The target was an anti-sigma factor antagonist from the Bacteroidota/Chlorobiota group.

Target sequence: MLTIDHISDGVIRLSGRFDAAQADMAMKELENVSDDTTLDFEELAYISSMGLGILIKTHKQLQEKGKVMRIINVNKHIKDVFRFTSLDKIFKIE

Starting nanobody, numbered sequentially along the chain: QVQLVESGGGLVQPGRSLRLSCAASGYTLSDSIVAWYRQAPGKQRELVASIINPDYPNYADSVKGRFTISRDNGKNTVYLQMNSLKPEDTAVYYCNVVQDNYWGQGTQVTVSS

The two are predicted to dock like this:
């Protein structure tokens, strides 16, 4: 459903569907990030309201430490979701 | 079959309030991103408010401080509380499930003295 892979230093790939069923696992994986982090969405097809909430929490945690959360390789569907929620004004995308 | 049904529209005087409801059937809203859009005659449909979860509503600048979006998952319903209404708020208001692009039929709001 959702897989989270650490593919290199500071780069984490999310693959599949980021929905409420994956929330507990995703929160545990992302709660430990403490430095500049790039989230690679190349294989991410879907994100729900719970998934967006977790991204917002992770962004705030890093921002409070003076660190950056960057998102790359976002498909058109998810770009539209970011735009319609104004998260494109908050997240560093691409 | 998925249905989104807006209600609560009407004719009101400037400065008054209305509460719009968007009730879903055949679809569970609890993990959805829900948005309210409006369209005035001759204008493009515009985003009014969206809600990711209770801590993360988002509002267009023109309604910020006057409108409040909320959801009640127990009733499978999203609300738009519209205070201090102005004539420029006159429009058909639509509920939308963003991820799956479901739309309601709209409810008319008319603000006129």
């Amino acid at each position: 459903m959702l897989t989270i892979d650490h593919i290199s230093d500071g780069v984490i790939r999310l693959s599949g569907r980021f929905d409420a069923a994956q929330a507990d696992m995703a929160m545990k994986e992302l709660e430990n990030v403490s430095d500049d982090t790039t989230l690679d969405f190349e294989e991410l097809a879907y994100i729900s309201s719970m998934g967006l909430g977790i991204l917002i929490k992770t962004h705030k945690q890093l921002q409070e430490k003076g660190k950056v959360m960057r998102i790359i390789n976002v498909n058109k569907h998810i770009k539209d979701v970011f735009r319609f929620t104004s998260l494109d004004k908050i997240f560093k995308i691409e | 079959q998925v249905q989104l049904v807006e209600s609560g529209g009407g004719l009101v005087q400037p400065g008054r309030s209305l509460r719009l409801s968007c009730a879903a059937s055949g679809y569970t809203l609890s993990d959805s991103i829900v948005a309210w859009y409006r369209q005035a005659p001759g204008k493009q449909r515009e985003l009014v408010a969206s809600i990711i979860n209770p801590d993360y509503p988002n509002y267009a600048d023109s309604v910020k401080g006057r409108f409040t979006i909320s959801r009640d998952n127990g009733k499978n319903t999203v609300y738009l509380q519209m205070n201090s209404l102005k004539p420029e708020d006159t429009a058909v208001y639509y509920c939308n499930v963003v991820q799956d692009n479901y739309w309601g039929q709209g409810t008319q709001v008319t603000v006129s003295s």

All structures and effects on binding were predicted by computer, and none was measured.

The first mutant changed the nanobody's tyrosine 56 to phenylalanine and asparagine 58 to glycine, both in CDR2, and was expected to be a weaker binder than the start. Tyr56 had rested against the target's Ile56, while Asn58 lay against target Thr85 and hydrogen-bonded to Ser86. The mutant could not be placed reliably on the target. Losing the asparagine's contacts was a plausible cost, but neither mutation could be blamed alone.

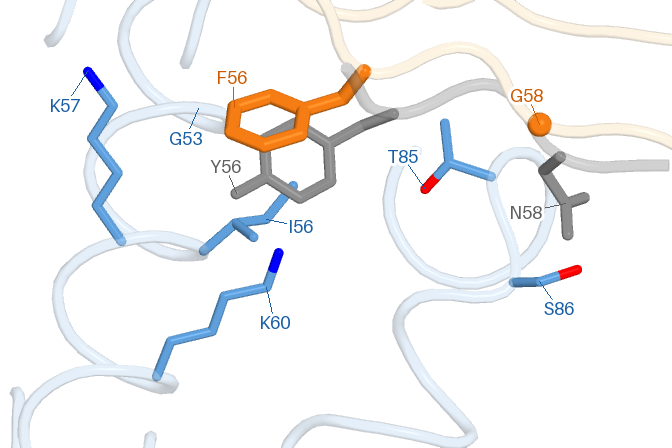
Tyrosine 56 to phenylalanine and asparagine 58 to glycine, with old side chains in gray, new ones in orange and target residues, including Ile56, Thr85 and Ser86, in blue. Here and below, any dashes link polar atoms that lie close in one sampled model; only those that persist from model to model count as bonds in the text.

With aspartate 31 to glycine in CDR1 and tyrosine 56 to leucine, the modelled interface deteriorated sharply. Asp31 had hydrogen-bonded to the target's Ser48 and Ser49 and to the backbone of Ala20 and Met50. A carboxylate suits such a cluster of hydroxyls and backbone amides, and glycine offers no substitute. This may have contributed, although the new contacts were uncertain.

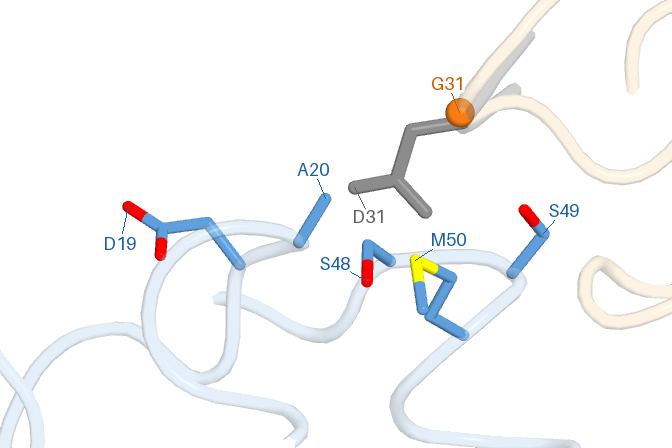
Aspartate 31 to glycine beside target Ala20, Ser48, Ser49 and Met50.

Pairing isoleucine 52 to leucine with tyrosine 56 to phenylalanine gave a weaker predicted binder. In CDR2, Ile52 had nestled against a largely nonpolar patch formed by the target's Ser49, Leu52, Thr85 and Leu87. No dependable structure emerged to show whether leucine's different branching or the missing tyrosine hydroxyl mattered.

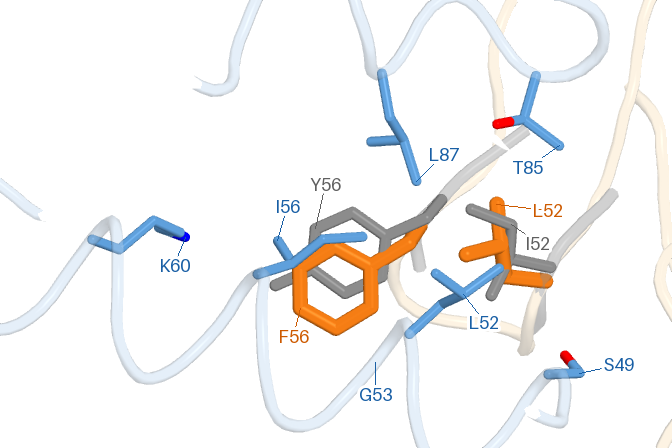
Isoleucine 52 to leucine and tyrosine 56 to phenylalanine near target Leu52, Ile56, Thr85 and Leu87.

Changing asparagine 53 to isoleucine in CDR2 left predicted binding about the same. Asn53 had only grazed the target's Gly53, whereas isoleucine settled against it, and the binder's Ile33 gained contact with target Thr85. The extra contact brought no evident benefit, and the starting sequence remained the working design.

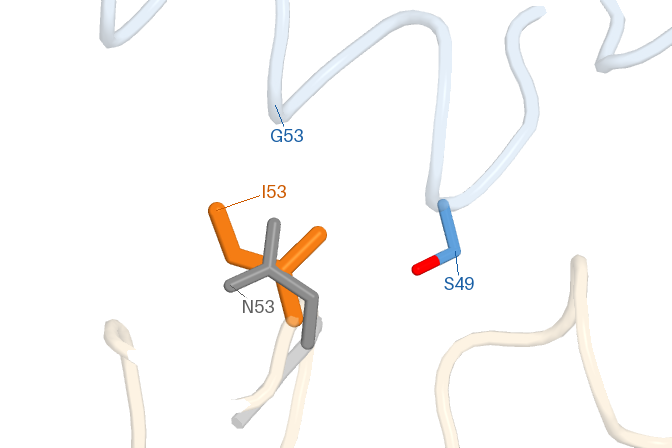
Asparagine 53 to isoleucine beside target Ser49 and Gly53.

The modelled interface deteriorated when isoleucine 33 to alanine was combined with asparagine 58 to leucine. Ile33, in CDR1, had leaned on the target's Ser49 and Leu52. Alanine has less reach, and a leucine side chain cannot reproduce Asn58's hydrogen bond to target Ser86. Either might have mattered, but the mutant's placement was unresolved.

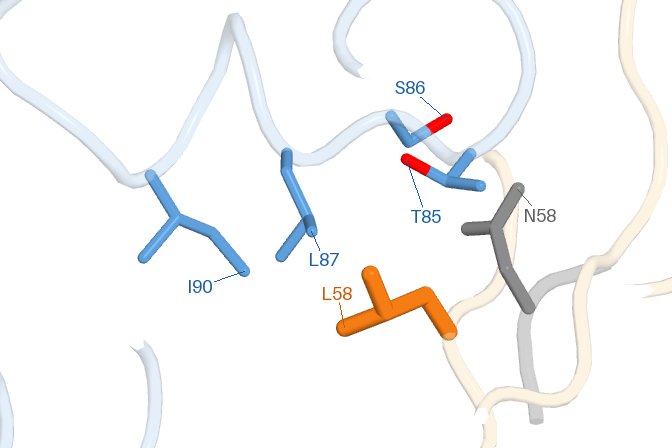
Asparagine 58 to leucine near target Thr85, Ser86 and Leu87.

A mutant carrying only glutamine 99 to tyrosine, in CDR3, was expected to be a much weaker binder. Gln99 had lain against the target's Tyr46. The new contacts could not be established, but a bulky, rigid ring may have fitted poorly where a slender, flexible chain had been.

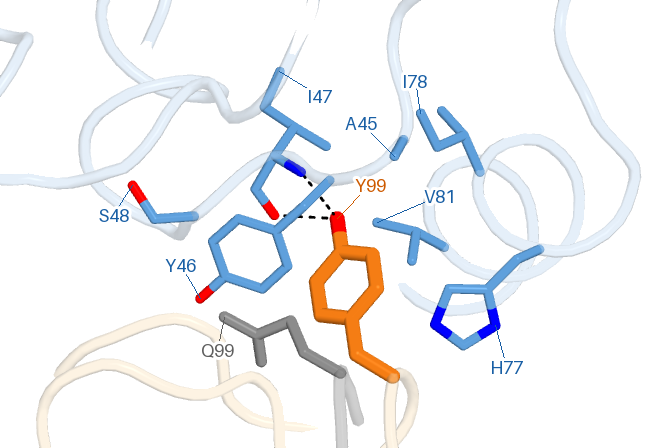
Glutamine 99 to tyrosine among target Tyr46, His77 and Val81.

Serine 50 to glycine in CDR2, together with glutamine 99 to lysine, made the modelled interface deteriorate severely. Ser50 had merely brushed the target's Phe84 and Thr85. Glycine could have loosened the binder's backbone, or lysine could have brought an unwelcome charge near target Tyr46, but there was no reliable complex in which to check.

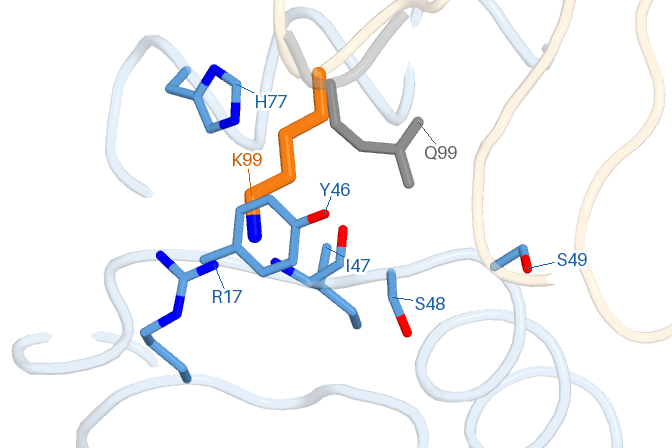
Glutamine 99 to lysine, overlaid on the working design's pose, near target Arg17, Tyr46 and His77.

Mutating aspartate 100 to valine in CDR3 produced a weaker predicted binder. Asp100 had made only glancing contact with the target's Tyr46, and valine's position was uncertain, so the contacts did not explain the loss.

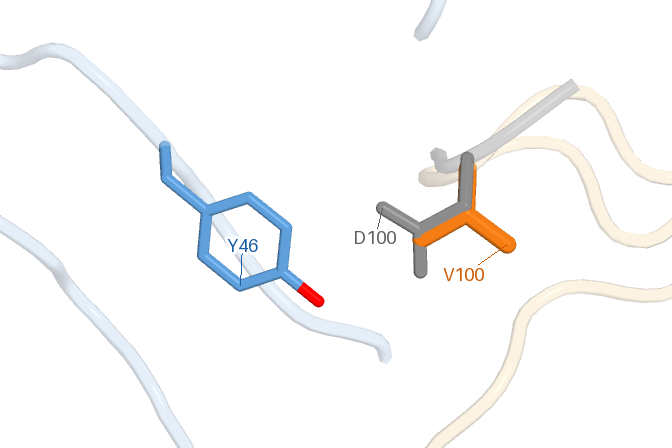
Aspartate 100 to valine beside target Tyr46.

Isoleucine 33 to leucine with aspartate 100 to threonine was expected to give a far weaker binder. Leucine kept the volume but changed the shape of the side chain facing the target's Ser49 and Leu52, while threonine removed a charge near its Tyr46. The model settled on no clear arrangement, and the two effects could not be separated.

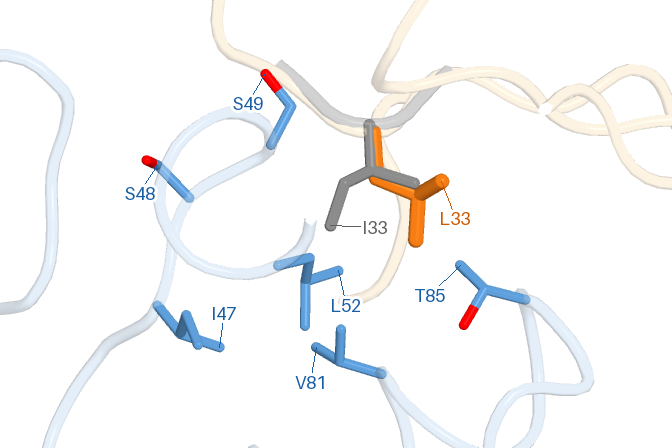
Isoleucine 33 to leucine, overlaid on the working design's pose, near target Ser48, Ser49 and Leu52.

With proline 54 to alanine in CDR2 and valine 98 to isoleucine in CDR3, the modelled interface improved. Neither residue at position 54 made lasting contact with the target, and Ile98 met the same target residues as valine had, Val81 and Phe84. Its extra carbon may have filled this hydrophobic surface better, or removing proline may have relaxed CDR2. Both mutations entered the working design.

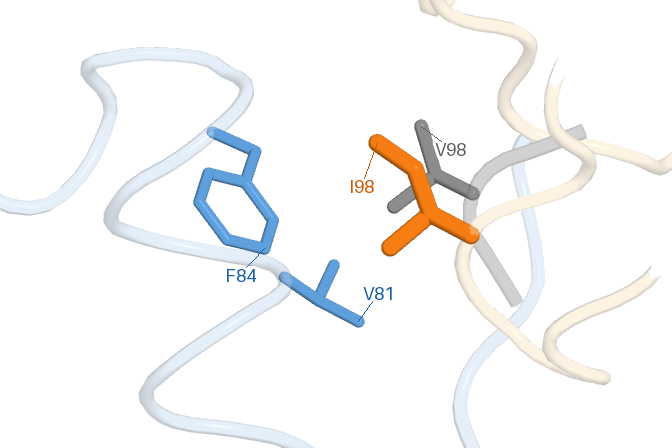
Valine 98 to isoleucine against target Val81 and Phe84.

The next mutant, serine 32 to alanine in CDR1, was expected to be a stronger binder and became the working design. Both side chains only skimmed the target's Ser49, but the binder's Asp100 now pressed against target Tyr46 and hydrogen-bonded to it. The benefit was therefore probably indirect, perhaps arising from a small shift in the loops.

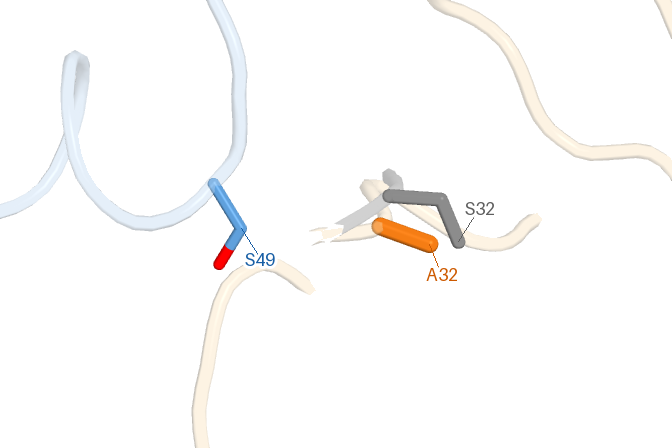
Serine 32 to alanine beside target Ser49.

Isoleucine 52 to valine and proline 57 to lysine, both in CDR2, improved the modelled interface and were carried forward. Val52 retained a backbone hydrogen bond to the target's Ser49 and contact with Ser49, Leu52 and Thr85, but no longer reached Leu87. Position 57 had no persistent partner before or after. The binder's framework Leu47 also lost contact with target Phe84, as did Asn58 with target Thr85, so the contacts did not account for the gain.

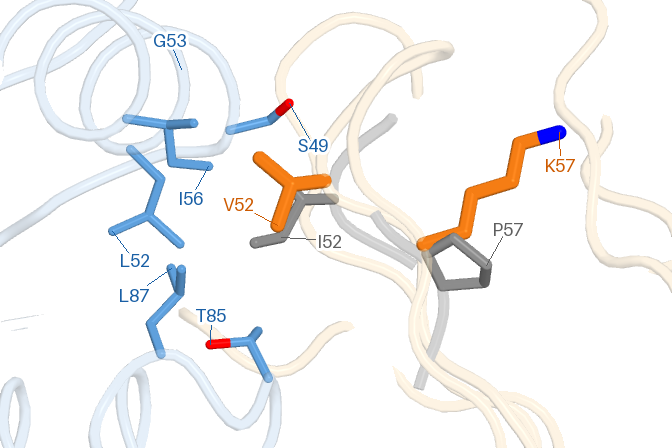
Isoleucine 52 to valine and proline 57 to lysine, with target Ser49, Leu52, Thr85 and Leu87.

A much weaker binder was predicted for serine 50 to tyrosine combined with valine 52 to alanine. No trustworthy arrangement was found. Tyrosine may have crowded the target's Phe84 and Thr85, while alanine may have been too small to cover its Leu52.

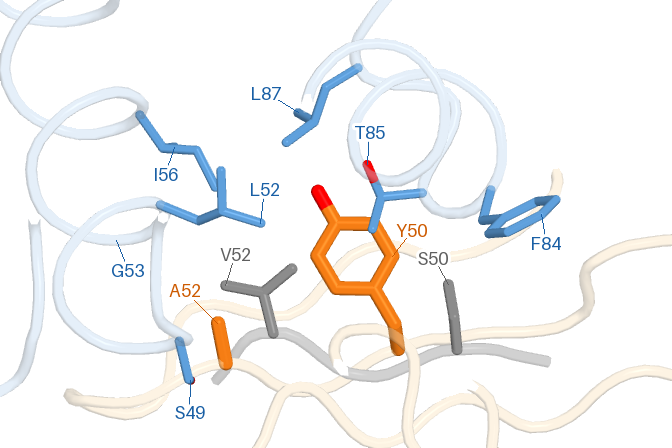
Serine 50 to tyrosine and valine 52 to alanine near target Leu52, Phe84 and Thr85.

Asparagine 53 to isoleucine was then tried in the updated working design, and the modelled interface held about level. As before, a faint touch on the target's Gly53 became firmer contact to no clear advantage, and the mutation was not kept.

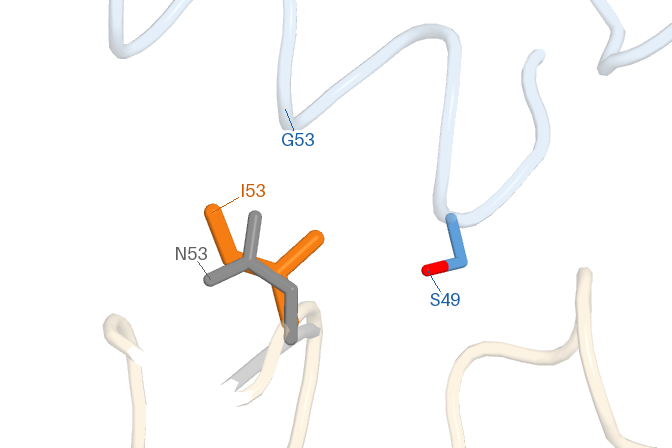
Asparagine 53 to isoleucine with target Ser49 and Gly53.

The mutant bearing tyrosine 56 to serine and glutamine 99 to methionine was expected to bind more weakly. By this stage Tyr56 lay across the target's Ile56, Leu87 and Ile90 and hydrogen-bonded to the backbone of Thr85, whereas serine scarcely reached Ile56 and Leu87. Met99 preserved glutamine's contact with target Tyr46 and its backbone hydrogen bond to His77, and added packing against His77 and Val81. Elsewhere, the binder's Leu47 and Asn58 gained contacts around target Phe84 and Thr85, while Asp100 eased away from target Tyr46. Losing the aromatic ring plausibly outweighed the gains, though methionine was not tested alone.

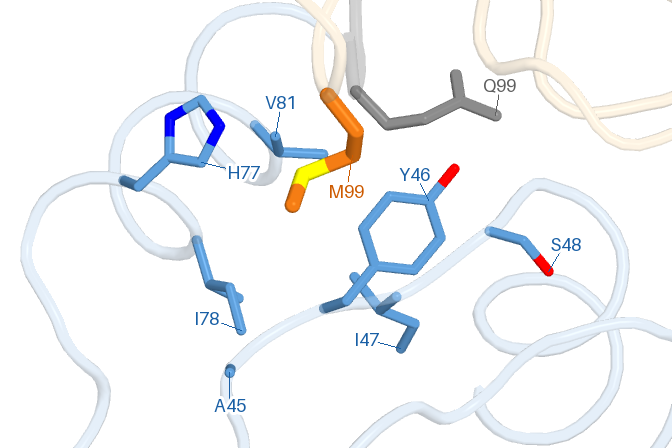
Glutamine 99 to methionine among target Tyr46, His77 and Val81.

On changing aspartate 31 to phenylalanine, the modelled interface deteriorated greatly. The ring rested against the target's Ala20 and Met50, and its main chain still bonded to Ser49, but the hydrogen bonds to Ser48 and the backbone of Ala20 and Met50 disappeared. The binder also lost Val52's backbone bond to target Ser49 and Asp100's packing against target Tyr46. Nonpolar contact apparently could not replace the carboxylate's network.

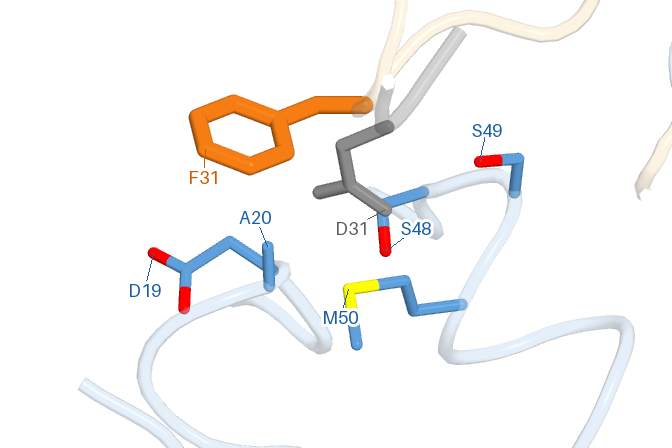
Aspartate 31 to phenylalanine beside target Ala20, Ser48, Ser49 and Met50.

Aspartate 31 to lysine with tyrosine 56 to phenylalanine was expected to yield a far weaker binder. Although the complex was too uncertain to interpret, lysine would put a positive hydrogen-bond donor where an acceptor had been. Phenylalanine would also lack the hydroxyl that probably linked Tyr56 to the backbone of target Thr85.

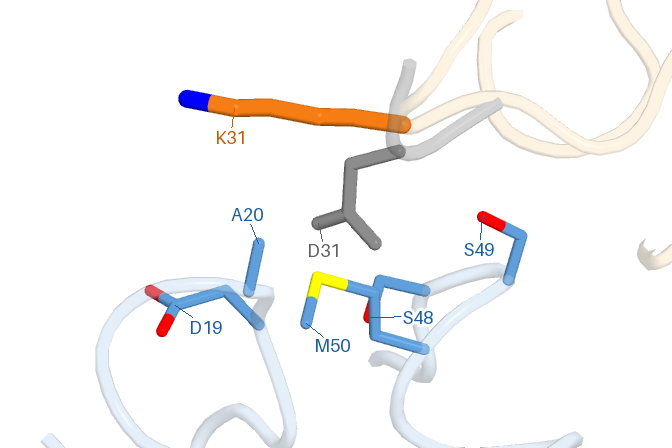
Aspartate 31 to lysine near target Asp19, Ala20, Ser48 and Met50.

The best design overall carried serine 32 to alanine, isoleucine 52 to valine, proline 54 to alanine, proline 57 to lysine and valine 98 to isoleucine. It was expected to be a much stronger binder than the start, and its interface was modelled with confidence.

Final sequence: QVQLVESGGGLVQPGRSLRLSCAASGYTLSDAIVAWYRQAPGKQRELVASIVNADYKNYADSVKGRFTISRDNGKNTVYLQMNSLKPEDTAVYYCNVIQDNYWGQGTQVTVSS

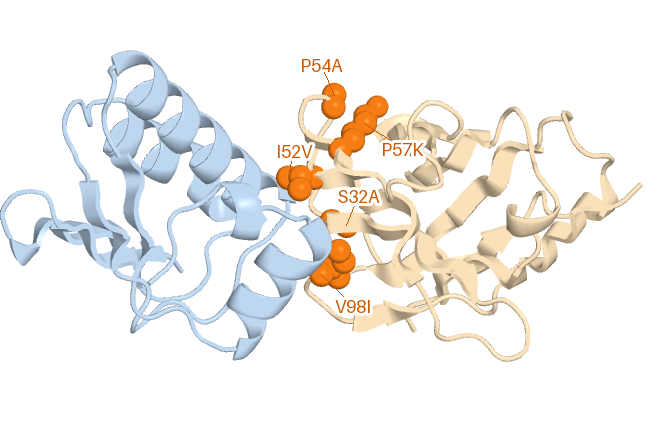
The final complex, with the target in pale blue, the binder in pale orange and side chains that differ from the start as orange spheres.

Against this target, the predictions favored a polar anchor beside closely fitted hydrophobic side chains. The anchor was the binder's Asp31, hydrogen-bonded to target Ser48 and the backbone of Ala20 and Met50. Beta-branched residues supplied much of the nonpolar contact, with Ile33 and Val52 over the target's Ser49 and Leu52, and Ile98 over its Val81 and Phe84. Tyr56 offered both a ring for the target's Ile56, Leu87 and Ile90 and a hydrogen bond to its Thr85 backbone. Polar residues completed the interface, Asn58 meeting target Ser86, and Gln99 and Asp100 meeting target Tyr46. At positions with little or no contact, the predictions favored alanine at 32 and accepted replacement of prolines 54 and 57, though each proline was changed only alongside another residue.

The clearest things to avoid, on the evidence of single mutations, were phenylalanine at binder position 31, tyrosine at 99 and valine at 100. Predicted binding also fell in every mutant that replaced Ile33, Ser50, Tyr56 or Asn58, always in combination with another mutation. Added contact alone was a poor guide, and the predictions favored designs that preserved the hydrogen-bonding residues while changing hydrophobic size in small steps.